The starting design is a 121-residue nanobody modelled against a lytic transglycosylase domain-containing protein from Enterobacteriaceae. Nothing here comes from a binding experiment: both structures and outcomes are computed predictions.

Target sequence: MVDAPPSIPLPTCMVEAAQIYHIPLRGFLALWLTEGGKPGMKNKNKNGTYDYGAFQINTIWANKLASDFGVKAEQLQHDFCASAMASAYILKYNIILEGGDFWQGVGRYHSSGAAAA

Starting nanobody: QVQLQESGGGLVQAGGSLRLSCAASGRISSKHFMGWYRQAPGKERELVATIDPVGITDYADSVRGRFTIARDNAKNTVYLQMNSLNPEDTAVYYCNARGLLATGSSPNSYWGQGTQVTVSS

Co-folded model of the target and the binder:
Amino acid sequence: MVDAPPSIPLPTCMVEAAQIYHIPLRGFLALWLTEGGKPGMKNKNKNGTYDYGAFQINTIWANKLASDFGVKAEQLQHDFCASAMASAYILKYNIILEGGDFWQGVGRYHSSGAAAA
Amino acid sequence: QVQLQESGGGLVQAGGSLRLSCAASGRISSKHFMGWYRQAPGKERELVATIDPVGITDYADSVRGRFTIARDNAKNTVYLQMNSLNPEDTAVYYCNARGLLATGSSPNSYWGQGTQVTVSS
């Protein structure tokens, strides 16, 4: 449950993603644990969209990332580190939209991609 | 082969301004993040500024409000406008390009040769 992320090794790519996108690692870890996703996962939402992979990235975001960056939803679905990197970017984007407010950015991310939790 | 070429470095007095340019070629495109890093003598390389494919920027706290990153996709070039320079900004400035999913430093990250910026008091 809350048995201390600081005393348990974190996946290296999550630490790198938090550094690259300048988001607090503590908050990024909380997002990951709340989403509860796993590589390969594809959860259908009521509105016909899907949440993909370890960080439960929604179809709307997967499409935007494909358009803006050329990444593929398949990679986000199956590759843990790709999902982590993309999720960190999405979180940063939402923090920026909330004027730099981290917890409102987490809330915005959570509302767009949290249906699978 | 991907290549990044920095220019615009030099010597400037404190309070002055410089504009760095980074021309990209090869596989670097408008779908890449572009960024500036710097390394002062005896220090580790640190992030200065990034700009993503949709124009979202991020800055190190030490330069926020003084430096501005911009990109010109038609020229495949990124710029760093540096205002209100102080001696602590003295460093070699490196241009960087990377994709959204790039982790680590090696094959998914492209670096320029660096350009020296020296701010005298």

Residues are numbered sequentially along each chain, without an antibody numbering scheme. The nanobody sits on a largely helical surface. In CDR1, F33 lies against the target's Y21, F69 and Y89. In CDR2, D52 hydrogen-bonds to target Y89, while D58 hydrogen-bonds to target H22 and forms a salt bridge with K92. In CDR3, R98 and the backbone of L100 hydrogen-bond to target Y21, and L100 and L101 cover a mostly nonpolar patch. Each step alters the nanobody and is compared with the best design so far.

Problem 1. What does the CDR1 substitution F33→P do to the starting design?

Solution. It ranks worse and is dropped. Phenylalanine touches the target's Y21, F69 and Y89, whereas proline reaches only F69. Nanobody R98 also loses its packing against target Y21. Proline is probably too short to span this aromatic cluster.

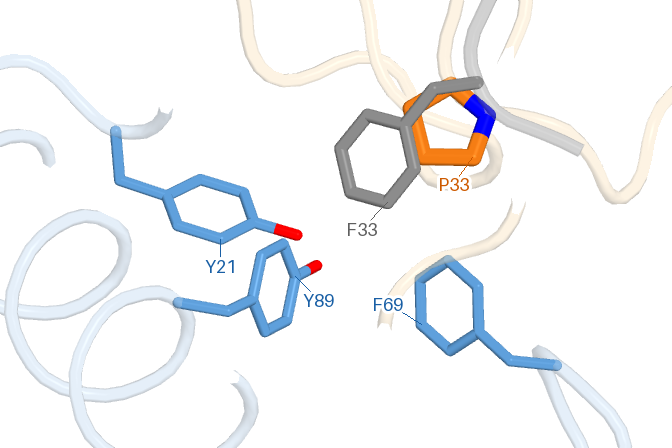
F33→P beside target Y21, F69 and Y89, with the old side chain gray, the new one orange and target residues blue. Here and below, any dashes link polar atoms that lie close in one sampled model; the text follows the consensus of the predictions, so the two can differ.

Problem 2. How does L100→F, in CDR3, fare?

Solution. It is predicted to be tolerated, with no gain, so leucine stays. The ring keeps target L65, F69, V71 and Y89 and adds A86, but the backbone hydrogen bond to Y21 disappears, as does nanobody F33's contact with that tyrosine. The gains and losses may cancel.

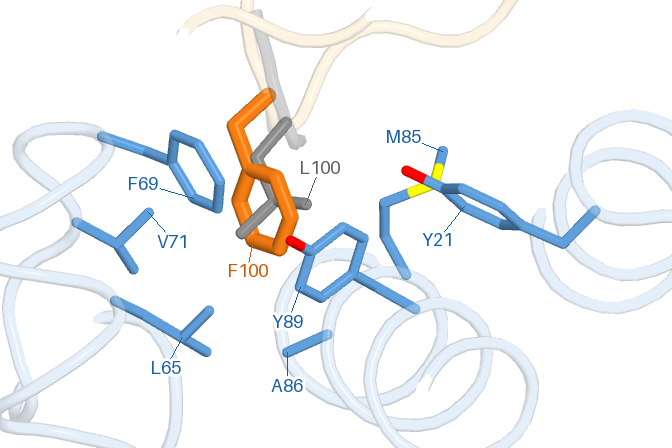
L100→F among target Y21, L65, F69, V71, M85, A86 and Y89.

Problem 3. What follows from Y59→F/T103→R, in CDR2 and CDR3?

Solution. The pair is predicted to strengthen binding, and both substitutions enter the best design so far. Arginine retains threonine's contacts with target E16 and M85, extends to C13 and C81, and forms a salt bridge with E16. Neither residue at 59 touches the target consistently. The charge pairing is the likelier cause, although this step cannot separate the substitutions.

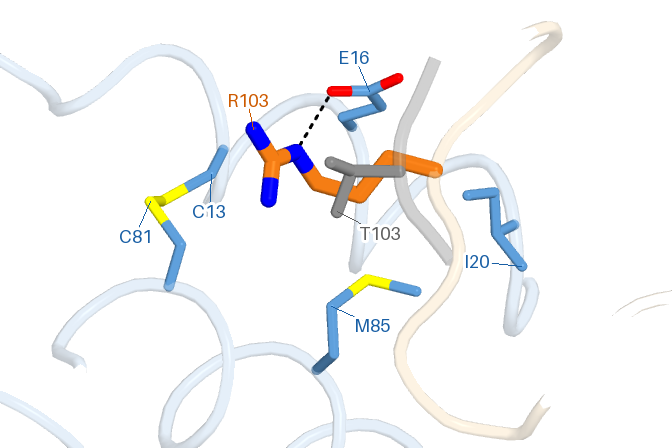
T103→R with target C13, E16, I20, C81 and M85.

Problem 4. What is the effect of D52→W in CDR2?

Solution. The design ranks about the same, and aspartate stays. Tryptophan gives up the hydrogen bond to target Y89 and spreads over Y21, Y89, K92, Y93 and I96, while nanobody L100 loses target A86. Here, covering more surface brings no net advantage.

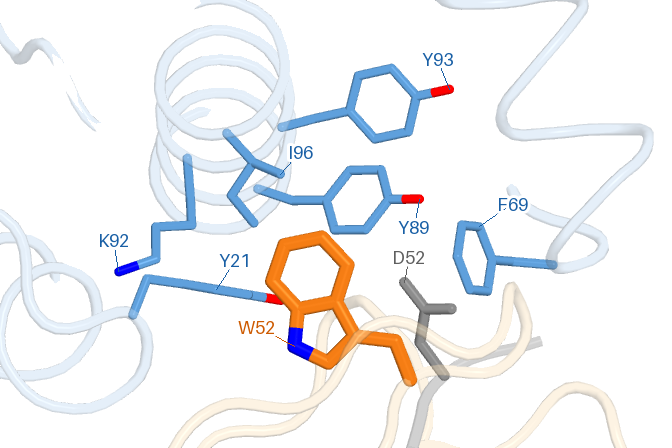
D52→W with target Y21, F69, Y89, K92, Y93 and I96.

Problem 5. How does the CDR2 substitution P53→F compare?

Solution. It ranks far lower and is rejected. Phenylalanine keeps proline's contact with target F69 and adds D68, so the contacts do not explain the drop. Perhaps the loop depends on proline's rigidity, or the larger ring fits awkwardly.

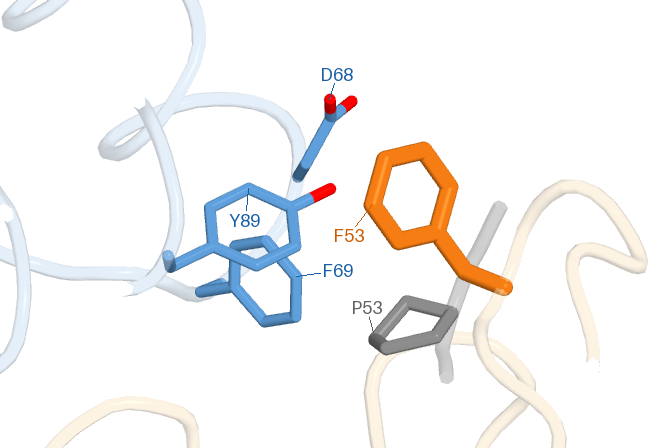
P53→F near target D68, F69 and Y89.

Problem 6. What happens with G104→F in CDR3?

Solution. This substitution is expected to help and is carried forward. Glycine only grazes target E16 and I20, whereas phenylalanine rests against both and its backbone hydrogen-bonds to E16. Nanobody R98 also gains target I20, though L100 loses A86 and R103 loses C81. The ring probably covers helix surface that glycine leaves bare.

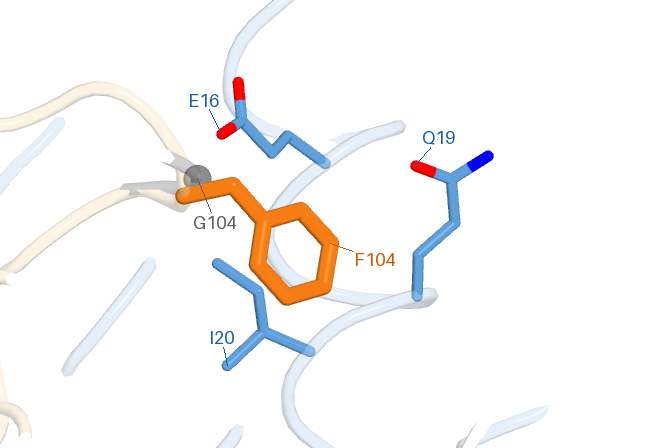
G104→F beside target E16, Q19 and I20.

Problem 7. With F104 in the nanobody, what does D52→W do?

Solution. It now ranks higher and joins the best design so far. Tryptophan again trades the hydrogen bond to target Y89 for broad packing, here against Y89, K92, Y93 and I96. Nanobody L101 gains target M85 and F104 gains Q19, while K31, V54 and L100 each give up a contact. Only F104 distinguishes this background from step 4, so the two large rings may favor a shared pose. A neutral substitution can be worth retesting after the interface changes.

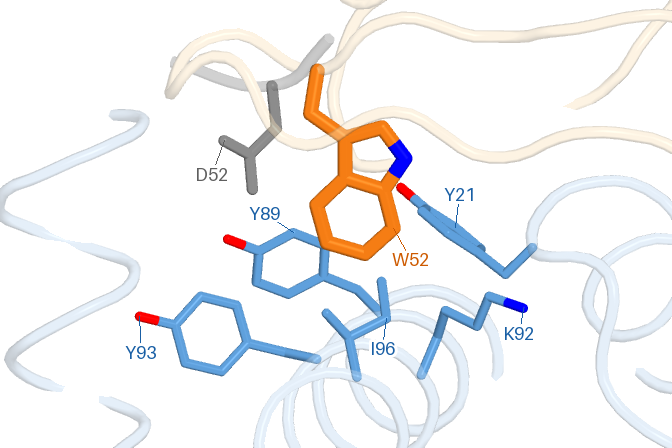
D52→W with target Y21, Y89, K92, Y93 and I96.

Problem 8. How does R98→Y, in CDR3, affect the design?

Solution. It is predicted to weaken binding greatly, so arginine stays. Tyrosine still touches target I20 and Y21 but loses the hydrogen bond to Y21, and nanobody F104 loses its backbone bond to target E16. Arginine's flexible reach and hydrogen-bonding tip seem to position CDR3 in a way the rigid ring cannot.

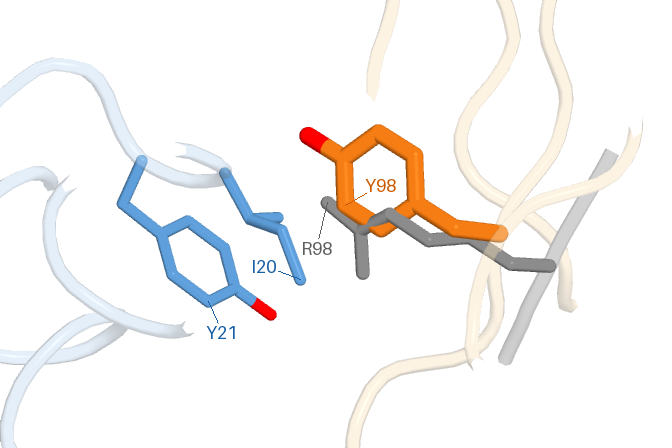
R98→Y next to target I20 and Y21.

Problem 9. What comes of F33→R/I56→T, in CDR1 and CDR2?

Solution. The pair ranks far worse and is discarded. Beforehand, F33 meets the target's aromatic cluster and I56 touches target Y93 and I96; afterwards, the nanobody cannot be placed reliably. Both substitutions put polar groups where hydrophobic ones fit, a plausible cause, but their shares are unknown.

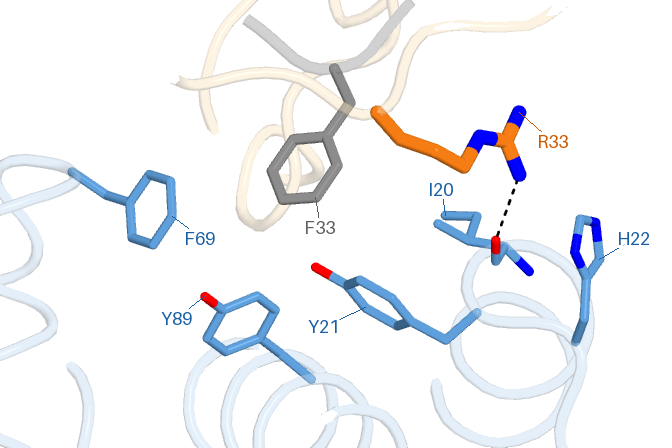
F33→R with target I20, Y21, H22, F69 and Y89.

Problem 10. What does L101→R/F104→I do in CDR3?

Solution. It is predicted to be severely damaging and is not kept. The modelled pose becomes too uncertain to read new contacts from. Arginine brings a charge to leucine's nonpolar site at target V71, A82, M85 and A86, while isoleucine removes the ring lying along target E16, Q19 and I20. Either could be responsible.

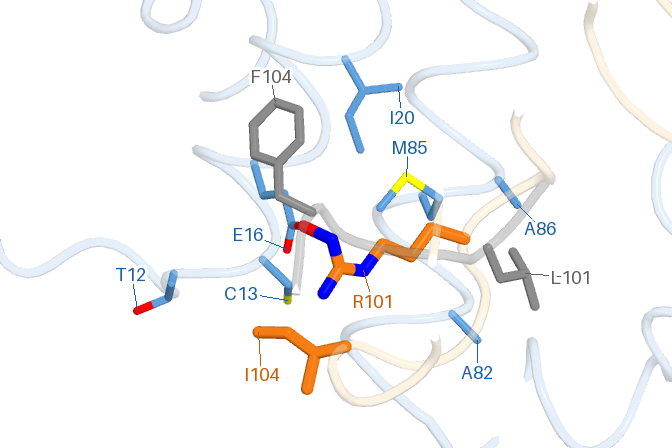
L101→R/F104→I with target T12, C13, E16, I20, A82, M85 and A86.

Problem 11. How do the neighboring CDR3 substitutions L100→T/L101→W fare?

Solution. Together they are expected to hurt badly, and both leucines stay. Threonine preserves the backbone bond to target Y21 and the contact with F69 but loses L65 and Y89. Tryptophan keeps target V71 and A86 and picks up L65, losing A82 and M85; nanobody R103 loses M85 too. Shrinking one side chain while enlarging the other apparently spoils the fit, though neither is tested alone.

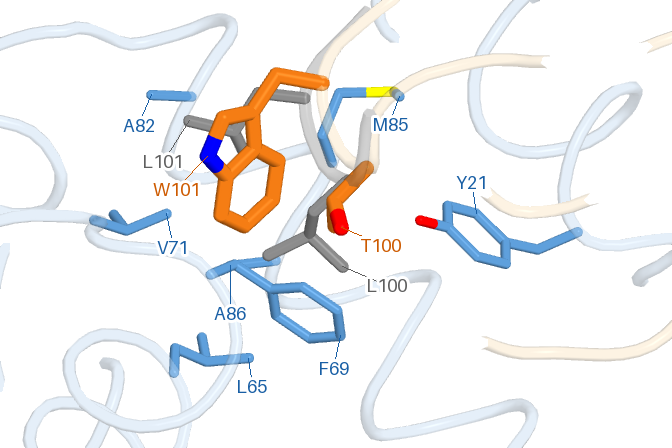
L100→T/L101→W among target Y21, L65, F69, V71, A82, M85 and A86.

Problem 12. What is the result of W52→E/L100→Q, in CDR2 and CDR3?

Solution. The design ranks far lower and is set aside. No dependable pose emerges. Glutamate removes the ring covering target Y89, K92, Y93 and I96, and glutamine puts a polar amide where leucine meets target L65, F69 and Y89. Lost hydrophobic packing is a likely cause, but it cannot be assigned to one position.

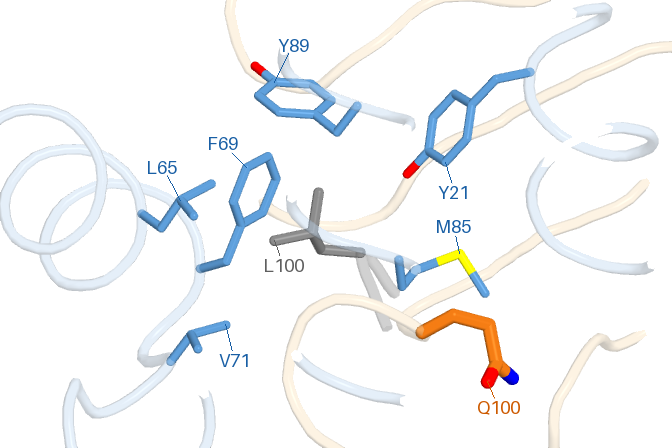
L100→Q with target Y21, L65, F69, V71, M85 and Y89.

Problem 13. What does F33→V do in CDR1?

Solution. It is predicted to weaken binding sharply and is rejected. Valine loses target Y21 and Y89 and merely brushes F69. Nanobody W52 picks up target Y21 but leaves Y93 and I96, and new contacts from nanobody K31 and V54 do not compensate. A short side chain here seems to unsettle its neighbors as well.

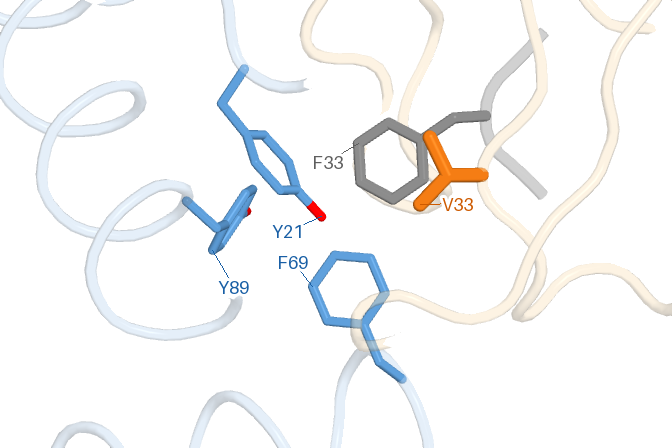
F33→V beside target Y21, F69 and Y89.

Problem 14. And F33→L, at the same position?

Solution. Leucine ranks worse, though less severely than valine, so phenylalanine stays. It reaches the same target residues, Y21, F69 and Y89, yet nanobody L101 and R103 lose target M85, and F104 loses Q19. Length appears to recover part of the fit, while a flat ring probably suits these aromatic neighbors best.

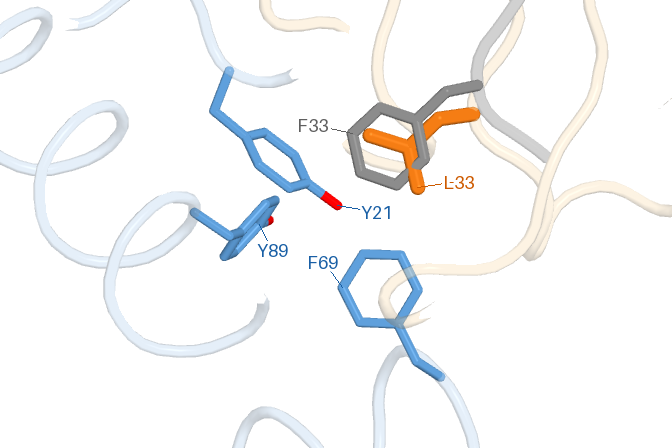
F33→L beside target Y21, F69 and Y89.

Problem 15. What is the effect of the charge reversal D58→K in CDR2?

Solution. It is expected to hurt greatly and is dropped. The hydrogen bond to target H22 and the salt bridge with K92 both vanish, leaving the new lysine close to K92's positive charge. Framework residue L47 also loses target H22. Replacing attraction with repulsion is the natural explanation.

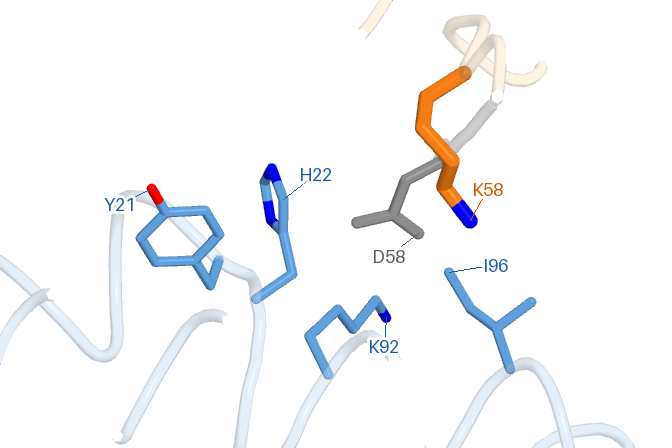
D58→K with target Y21, H22, K92 and I96.

Problem 16. How does F104→L, in CDR3, compare?

Solution. It ranks lower, and phenylalanine is retained. Leucine holds target I20 but loses Q19 and E16, including the backbone hydrogen bond. Nanobody L101 and R103 also lose target M85. Together with glycine's showing, this suggests that the broad ring helps seat the loop against the helix.

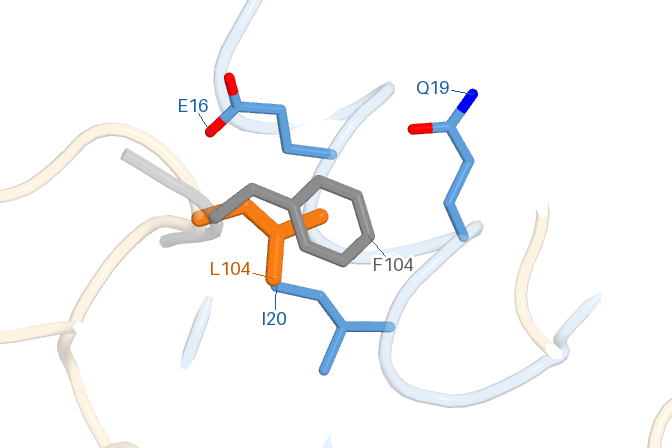
F104→L beside target E16, Q19 and I20.

Problem 17. What happens with F59→L in CDR2?

Solution. It is predicted to be tolerated but offers no advantage, so F59 stays. Both side chains only skim target H22, which fits a position at the margin of the interface.

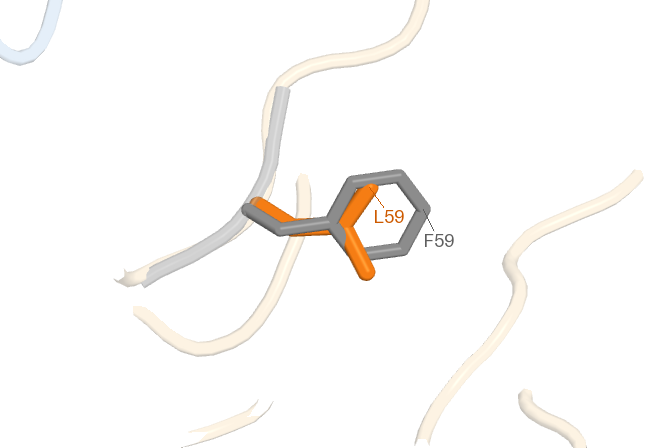
F59→L, with no target residue close enough to be drawn.

Problem 18. What does W52→I do in CDR2?

Solution. It is predicted to be damaging and is not adopted. Isoleucine makes only glancing contact with target Y89 and misses K92, Y93 and I96, while nanobody L101 loses target M85. Hydrophobicity alone seems insufficient without tryptophan's reach.

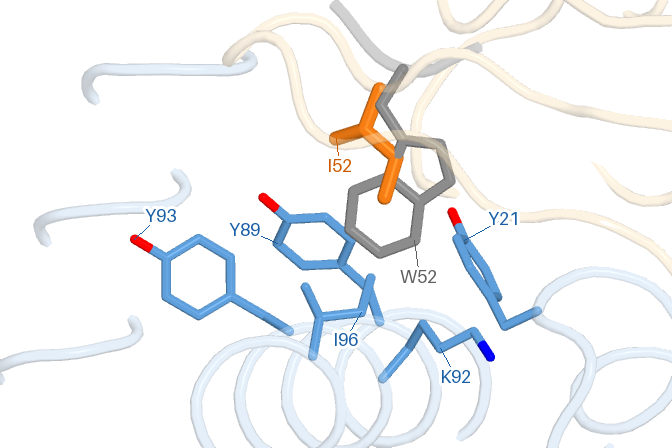
W52→I with target Y21, Y89, K92, Y93 and I96.

Problem 19. How does S105→D, in CDR3, fare?

Solution. The ranking is essentially unchanged, and serine stays. Either residue has only marginal contact with target E16, so the added negative charge is probably too peripheral to matter.

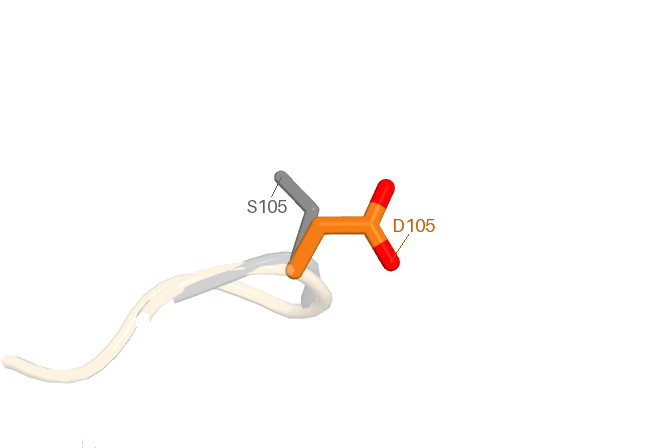
S105→D, with no target residue near enough to be drawn.

The best design overall comes from step 7 and carries D52→W/Y59→F/T103→R/G104→F. It ranks far better than the start, and its interface is predicted with confidence.

Final nanobody: QVQLQESGGGLVQAGGSLRLSCAASGRISSKHFMGWYRQAPGKERELVATIWPVGITDFADSVRGRFTIARDNAKNTVYLQMNSLNPEDTAVYYCNARGLLARFSSPNSYWGQGTQVTVSS

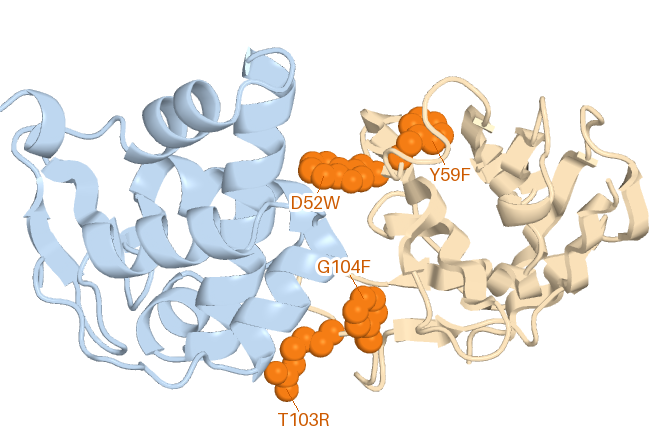
The whole final complex, with the target pale blue, the nanobody pale orange and side chains that differ from the start as orange spheres.

For this target, the predictions favor broad hydrophobic packing supported by well-placed polar groups. They favor aromatic rings at three nanobody positions: F33 against target Y21, F69 and Y89; F104 along target E16, Q19 and I20; and, once F104 is present, W52 across target Y89, K92, Y93 and I96. Nanobody L100 and L101 suit the nonpolar patch around target L65, F69, V71 and M85, with phenylalanine tolerated at 100 in the starting design. The evidence against other replacements there, and at I56, comes only from paired substitutions.

The favored polar anchors are nanobody D58, facing target H22 and K92, and R98, hydrogen-bonding to target Y21. R103 opposite target E16 is probably useful too. Positions 59 and 105 appear more forgiving. The predictions argue against shrinking the three rings, replacing P53 or R98 with an aromatic residue, putting polar side chains on the hydrophobic patches, or placing a positive charge opposite target K92.